# Side-chain swaps in a nanobody against a Fictibacillus SCP-2 protein

The target was an SCP-2 sterol transfer family protein from Fictibacillus, or possibly one domain of it. Its site combined a helical surface with neighbouring strands and loops, mixing hydrophobic and charged side chains.

Target sequence: MNWDQWVNDIQKTEFLRPLVGNEAAKVSTEGKTICFTFTNTITGKERSILLSGHDEELRLVCTGECTLSTLIKKGKLSFTGTYREQLKLDSLLYLARSEQSRPKEMV

Starting nanobody (VHH) sequence: QVQLVESGGGLVQAGGSLRLSCAASGFTNNYNPMGWYRQAPGKQRELVAAIFIFGQADYGDSVKGRFTISRGNAKNTVYLQMNSLSVEDTAVYYCAREREFSFFDDDSDESDYWGQGTQVTVSS

Here is the predicted structure of the unmutated complex.
């Protein structure tokens, strides 16, 4: 998987805008770790979450072929957020795939 | 217009069970989290349970293991099964849905859609 291209694509998609309101998200990668950093743009509150694992498992989540929750339950990925944060991130990743592969192909 | 209508509240003996329902209408999508909150007299509103797009649930510590949140097949109805009720569960229970999908946990009433609430009273 081309991580640099994926990071650029997800930063440009509307999944972060429509779903996060007055919140901003930054995605970065280093080795086998993806960092999601969320910021409330009004209060300045910030939260960083790390997702780690082998490239194949990271690819399955990032492409929407598996849910984040499934791979964490199986011990295939590690995640530094709370359980509620896991569920929210899982939803955002699903919606990002839907935007990229279906209604947003023209953009 | 989004509407959330709770039902199923009432009076129940301690140790009993009750099932709450929340009928949702007016949504253009079903991906925002929905949940149940409760407020007892003189106390702050607290999370009881939340359910996410894939059906995974999160629970408040005081109800974990006793309460179960679920969605109906069409994902426009949310249920709360309450077992092993005690007097401490007496409260008004509100169905809620996030107005916007927010990553930060925010209990602000201004950011969510809320139902009118249904009273649950547990007698000893």
């Amino acid at each position: 998987m081309n991580w640099d291209q994926w990071v650029n694509d997800i930063q440009k998609t509307e999944f972060l805008r429509p779903l996060v309101g007055n919140e901003a998200a930054k995605v970065s990668t280093e080795g086998k770790t993806i960092c999601f950093t969320f910021t409330n743009t009004i209060t300045g509150k910030e939260r960083s979450i790390l997702l780690s694992g082998h490239d194949e498992e990271l690819r399955l989540v990032c492409t929407g072929e598996c849910t984040l929750s499934t791979l964490i339950k199986k011990g295939k990925l590690s995640f530094t957020g709370t359980y509620r944060e896991q569920l929210k991130l899982d939803s955002l990743l699903y919606l990002a795939r839907s935007e990229q592969s279906r209604p947003k192909e023209m953009v | 217009q989004v509407q959330l209508v709770e039902s199923g509240g009432g009076l129940v003996q301690a140790g009993g069970s009750l099932r709450l329902s929340c009928a949702a209408s007016g949504f253009t999508n079903n991906y925002n989290p929905m949940g149940w909150y409760r407020q007892a007299p003189g106390k702050q509103r607290e999370l009881v349970a939340a359910i996410f797009i894939f059906g995974q649930a999160d629970y408040g510590d005081s109800v974990k293991g006793r309460f179960t949140i679920s969605r109906g097949n069409a994902k426009n109805t949310v249920y709360l099964q309450m077992n092993s009720l005690s007097v401490e569960d007496t409260a008004v229970y509100y169905c809620a849905r996030e107005r916007e999908f927010s990553f930060f946990d925010d209990d602000s009433d201004e950011s969510d859609y809320w139902g009118q609430g249904t009273q649950v009273t547990v007698s000893s």

Residues were numbered sequentially along each chain, without an antibody numbering scheme. In the starting binder, CDR2 lay mainly along the target's helical stretch from Y83 to Y94, CDR1 touched target L95, and CDR3 reached from target K88 to the strands around E23 and F38.

All structures and effects were computed by comparing predicted complexes, and none was measured. Each trial modified the parent sequence, meaning the best design up to that point.

## S102->Y

This CDR3 swap was predicted to be damaging. Binder S102 had hydrogen-bonded to target E23 and made a backbone hydrogen bond to target K88. The variant could not be placed reliably, but a bulky ring plausibly could not reproduce serine's short polar contact.

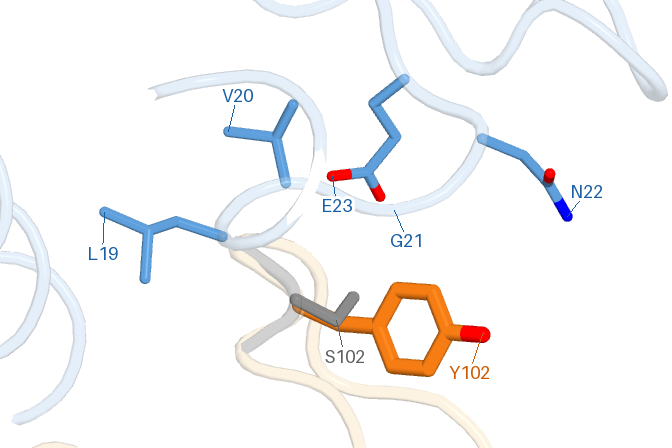
S102->Y is shown near target L19, V20 and E23, with the old side chain gray, the new one orange and target residues blue. In every panel, a dashed line is a polar contact in that particular model; the text follows the consensus of the predictions, so the two can differ.

## F104->Y

Adding a hydroxyl to this CDR3 ring was also predicted to be damaging. Binder F104 had rested against target E23, F38 to N40 and K45 to R47. No dependable complex emerged with tyrosine, perhaps because this strand surface had little room for a longer side chain.

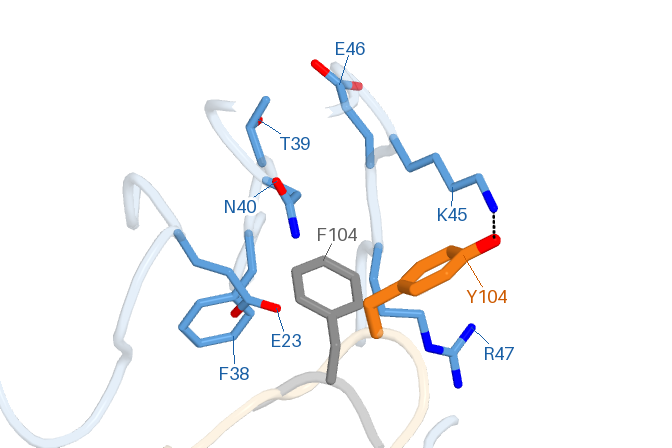
F104->Y is shown with target E23, F38, N40 and R47.

## D58->S/S102->F

Together, these swaps were predicted to be damaging. In CDR2, binder D58 had contacted target Y83 and formed a salt bridge with R84, while binder S102 had bonded to target E23. Losing either polar interaction could have mattered, but the variant's position was uncertain and the effects could not be separated.

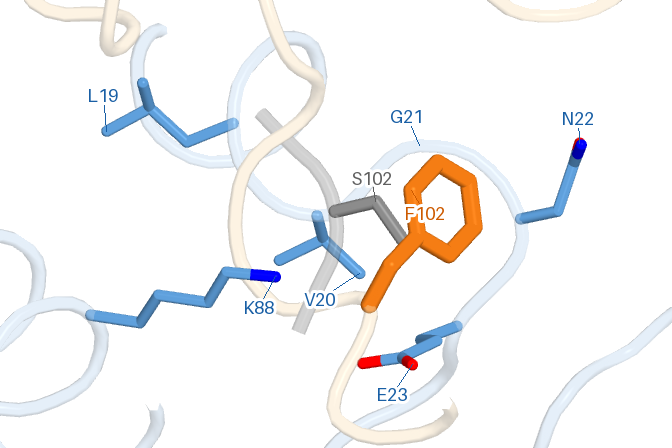
S102->F is shown near target V20, E23 and K88.

## F103->L

Leucine at this CDR3 position was predicted to be damaging. Binder F103 had sat among target F38, I49, E85 and K88, with a backbone hydrogen bond to E23. The new contacts were unresolved, although a smaller, nonplanar side chain would probably fill that space less well.

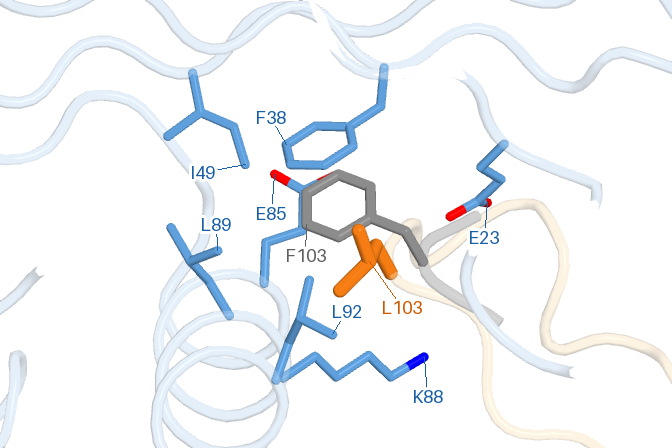
F103->L is shown among target F38, I49, E85 and K88.

## F103->V/F104->Y

The prediction for this pair was damaging. It replaced both binder phenylalanines that had touched target F38, and no trustworthy arrangement resulted. Because F104->Y had been unfavourable alone, valine's share could not be judged here.

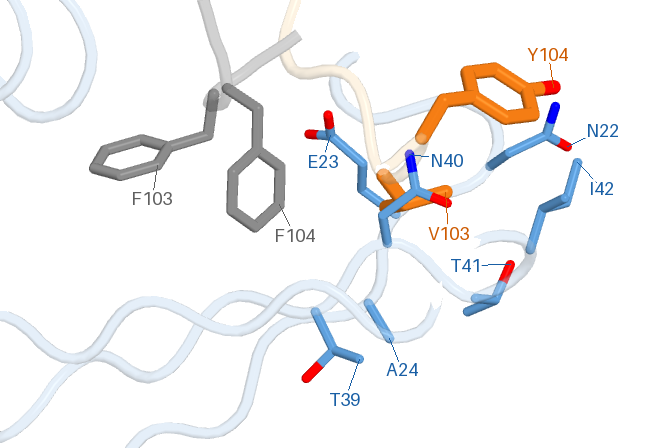
F103->V/F104->Y is laid onto the earlier design's pose, near target E23, T39 and N40.

## D58->K

Reversing this charge was predicted to be damaging. The binder's aspartate had paired with target R84, so lysine might have replaced attraction with repulsion. That remained an inference, since the variant had no well-defined placement.

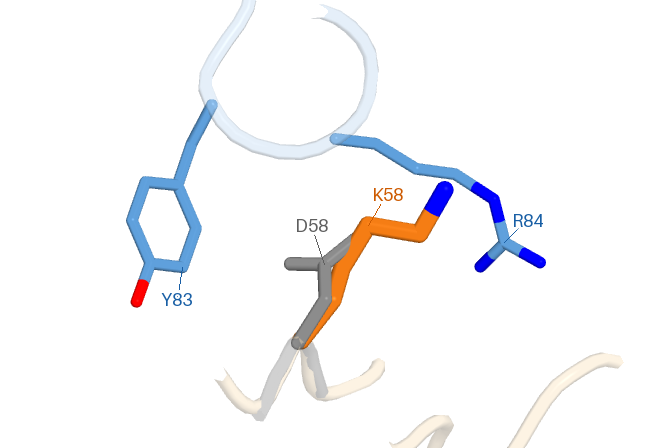
D58->K is laid onto the earlier design's pose beside target Y83 and R84.

## F103->Y

Tyrosine was predicted to be damaging here, and its contacts could not be assigned. It preserved the binder's aromatic ring, but its hydroxyl may have been hard to accommodate beside the nonpolar target residues F38 and I49.

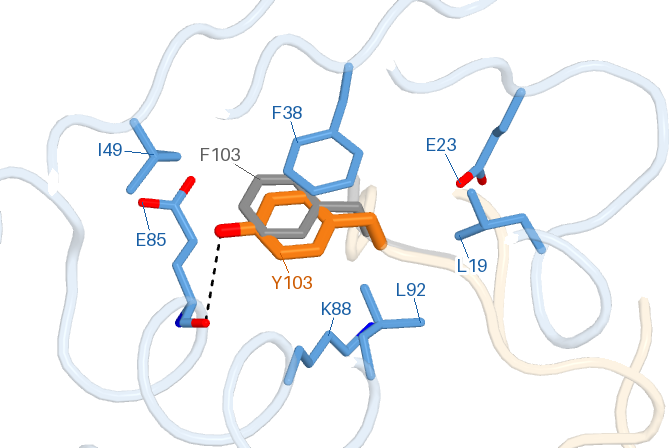
F103->Y is shown with target F38, I49, K88 and L92.

## F104->W

The larger ring was predicted to be damaging. Whereas binder F104 had spread across the target's strands, tryptophan yielded no credible complex. As with tyrosine, excess size was a possible cause.

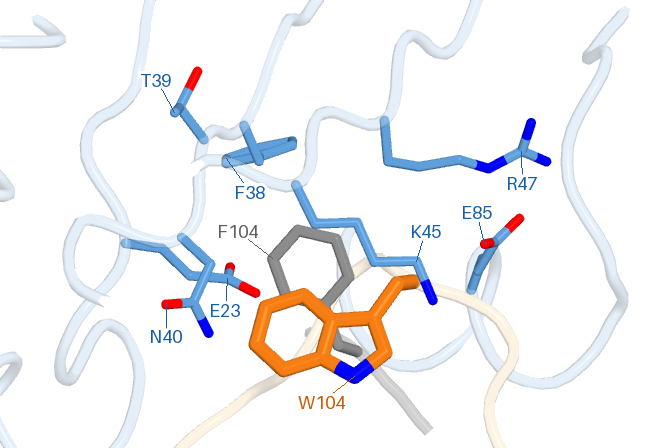
F104->W is shown near target F38, N40, K45 and R47.

## E100->Y

This CDR3 swap was predicted to be tolerated, with essentially no change. Binder E100 had only grazed target L19 and G21, whereas tyrosine packed against L19. The added hydrophobic contact brought no evident benefit, and the parent sequence was retained.

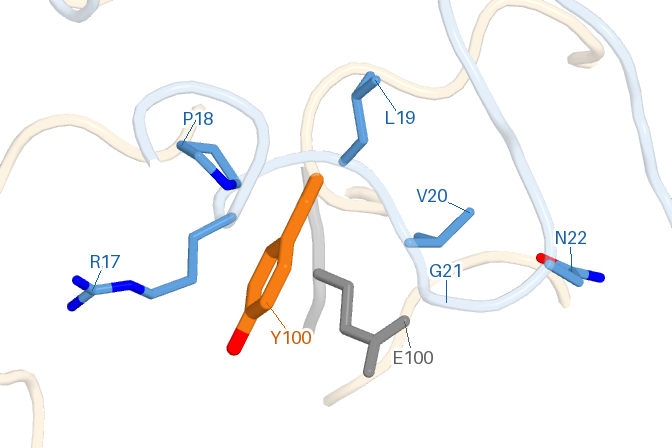
E100->Y is shown beside target R17 through N22.

## A57->K/D105->Q

The combination was predicted to be damaging. Binder A57 in CDR2 had made a backbone hydrogen bond to target Y83, and binder D105 in CDR3 a salt bridge with target K88. Glutamine removed that negative charge and lysine added bulk and positive charge, but neither was tested alone and the resulting geometry was unreliable.

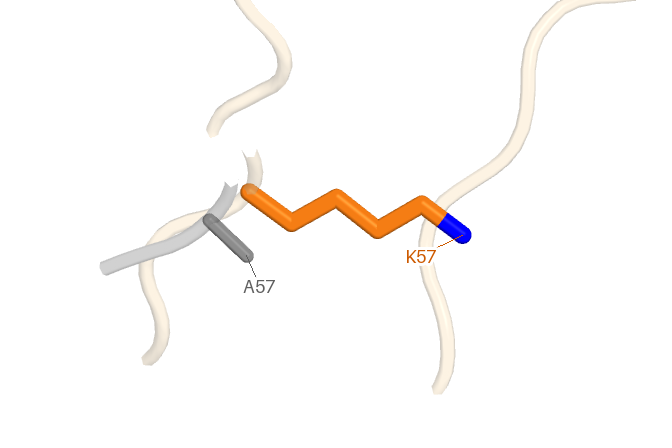
A57->K is shown with no target residue close enough to be drawn.

## F104->R

Arginine was predicted to be damaging and left the binder's placement in doubt. The original ring had lain against target K45 and R47, so charge repulsion may have compounded the difficulty of fitting a longer side chain.

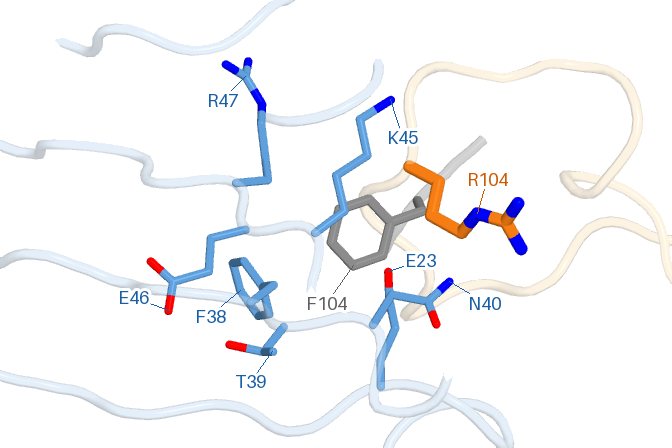
F104->R is shown with target E23, K45, E46 and R47.

## F52->E

An acid at this CDR2 position was predicted to be damaging. Binder F52 had covered target R84, L87 and K88, and the variant gave no interpretable contacts. Despite its positive charges, this patch apparently suited a ring lying against leucine and the hydrocarbon portions of the basic side chains.

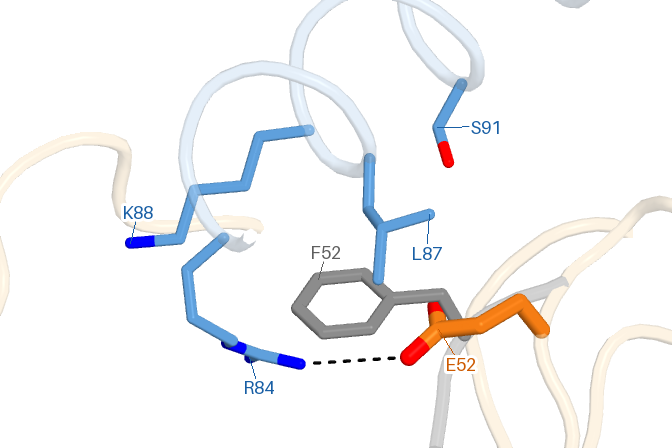
F52->E is shown with target R84, L87, K88 and S91.

## D112->Y

This CDR3 swap was predicted to be strongly advantageous and entered the parent sequence. Binder D112 had made no consistent target contact, and tyrosine only brushed target R84. Elsewhere, binder F54 gained packing against target L87 and S91. These modest changes did not explain so large an effect, although an influence on loop conformation was possible.

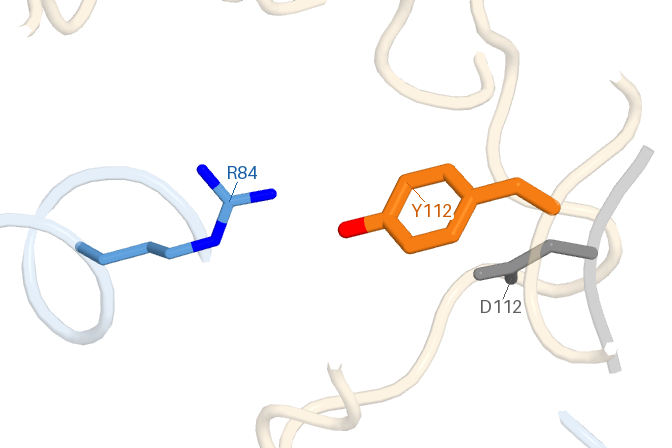
D112->Y is shown near target R84.

## F104->T

Threonine was predicted to be advantageous and was carried forward with D112->Y. It gave up the ring's contacts with target T39, N40 and R47 but kept those with E23, F38, K45 and E46. It also added hydrogen bonding to target E23, including through the backbone. A compact polar residue thus seemed to suit a position where tyrosine, tryptophan and arginine had fared poorly in the earlier parent sequence.

Elsewhere, binder P33 gained contact with target K88. Binder A57 lost its backbone bond to target Y83, binder E100 its packing against target V20, and binder D105 a salt bridge it had by then formed with target R84.

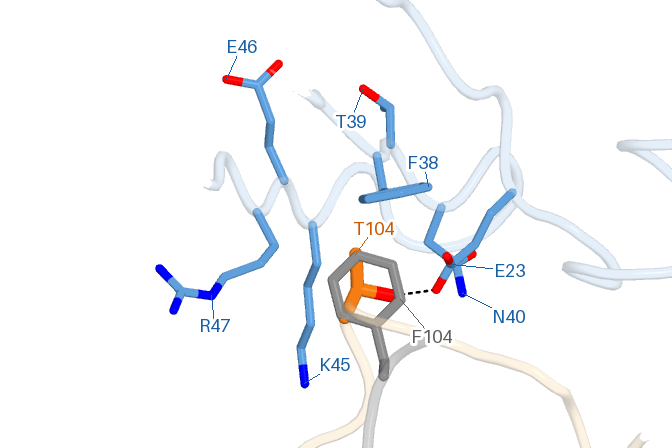
F104->T is shown with target E23, F38, K45 and E46.

## Q56->Y/D58->V

These CDR2 swaps were predicted to be severely damaging. Binder Y56 still touched target S69 and L87 but lacked glutamine's hydrogen bond to S69. Binder V58 contacted target Y83, as D58 had in this parent sequence, and binder F103 lost contact with target R47. The missing hydrogen bond or the loss of negative charge near target R84 might have contributed, but neither swap was isolated.

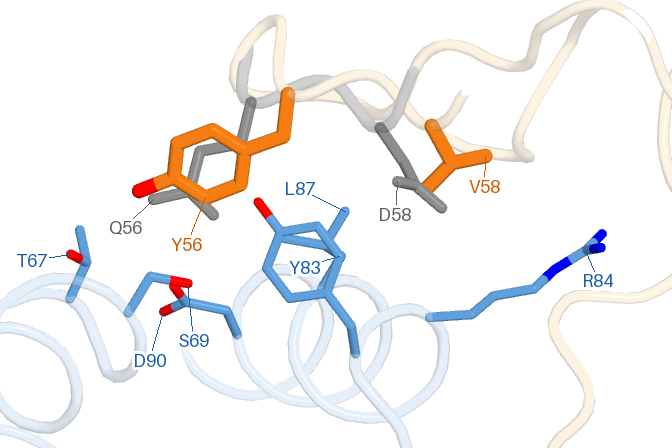
Q56->Y/D58->V is shown with target S69, Y83, R84 and L87.

## F103->V

On its own, valine was predicted to be highly damaging. It kept the backbone bond to target E23 and contacts with F38, E85 and K88, but no longer reached R47, I49, L89 or L92. Binder T104 traded packing against target E23 and K45 for R47, binder P33 lost target K88, and binder E100 gained target G21. An underfilled hydrophobic pocket was the likeliest explanation.

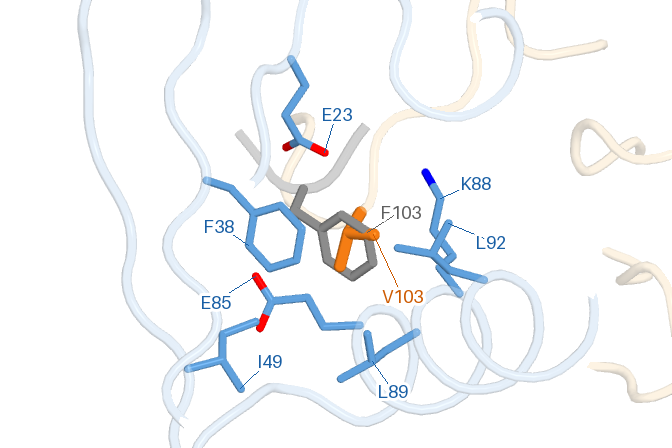
F103->V is shown among target F38, I49, L89 and L92.

## D105->E

Lengthening this acid was predicted to be tolerated, with no clear difference, and the swap was not kept. Binder D105 now lay near the like charge of target E23, and glutamate made only glancing contact with target E23 and N40. Binder P33 lost its contact with target K88 at no apparent cost.

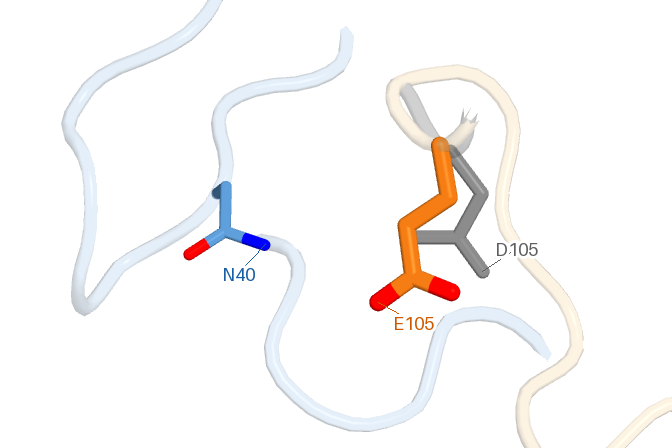
D105->E is shown near target N40.

## F103->L

In the updated parent sequence, leucine was again predicted to be damaging. Like valine, it retained the backbone bond to target E23 and packing against F38, E85 and K88, while losing R47, I49, L89 and L92. Its penalty was smaller than valine's, possibly because it filled more of the pocket.

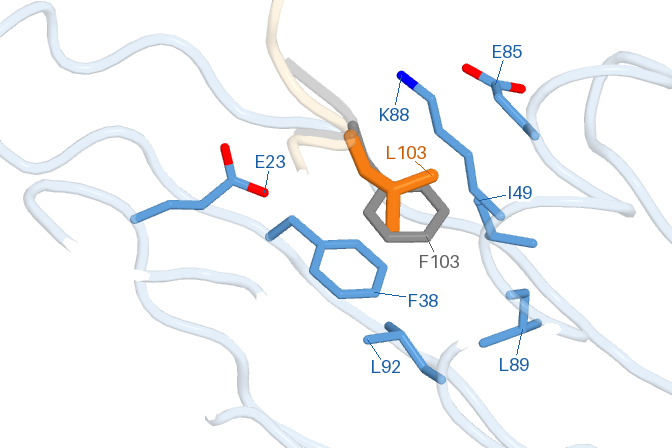
F103->L is shown with target F38, I49, L89 and L92.

## F54->N/D105->S

This pair was predicted to be advantageous and was adopted. In CDR2, binder F54 had contacted target T67, L87, D90, S91 and Y94, whereas asparagine kept only Y94. Binder S105 made no lasting target contact, and binder P33 lost its contact with target K88. The reduced packing did not explain the gain. Removing a negative charge near target E23 may have helped, but neither swap could be credited separately.

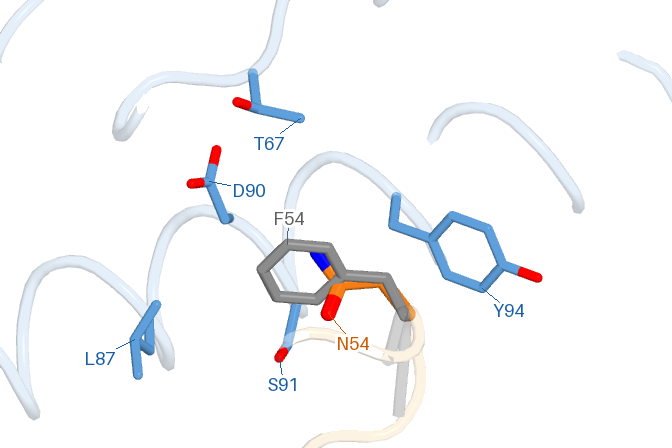
F54->N is shown with target T67, L87, D90, S91 and Y94.

## The design with F54->N/F104->T/D105->S/D112->Y

The best design overall carried these four swaps. It was predicted to be far better than the starting nanobody, and its interface was modelled with confidence.

Final sequence: QVQLVESGGGLVQAGGSLRLSCAASGFTNNYNPMGWYRQAPGKQRELVAAIFINGQADYGDSVKGRFTISRGNAKNTVYLQMNSLSVEDTAVYYCAREREFSFTSDDSDESYYWGQGTQVTVSS

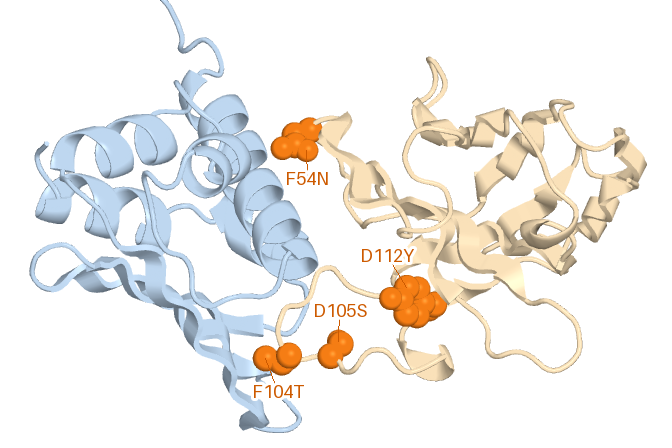
The whole final complex is shown with the target pale blue, the binder pale orange and side chains that differ from the start as orange spheres.

## What the predictions favoured

The predictions favoured a hydrophobic core on the target's helical surface and adjoining strands. Binder F103 occupied the pocket lined by target F38, I49, L89 and L92, and binder F52 covered target R84, L87 and K88. Binder Y31, I53 and F101 extended this packing but were never varied.

Polar side chains bordered that core. The small hydroxyl residues at binder S102 and T104 bonded to target E23, and binder Q56 bonded to target S69 and D90. Binder D58 rested against target Y83, while the untested binder E98 formed salt bridges with target R84 and K88. Tyrosine was strongly favoured at binder position 112 for unclear reasons, and binder N54 and S105 were supported only as a pair.

On the binder, the predictions argued against shrinking or hydroxylating F103, placing a ring at 102, exceeding phenylalanine's size at 104, introducing an acid at 52 or a positive charge at 58, and replacing Q56 and D58 together with more hydrophobic residues.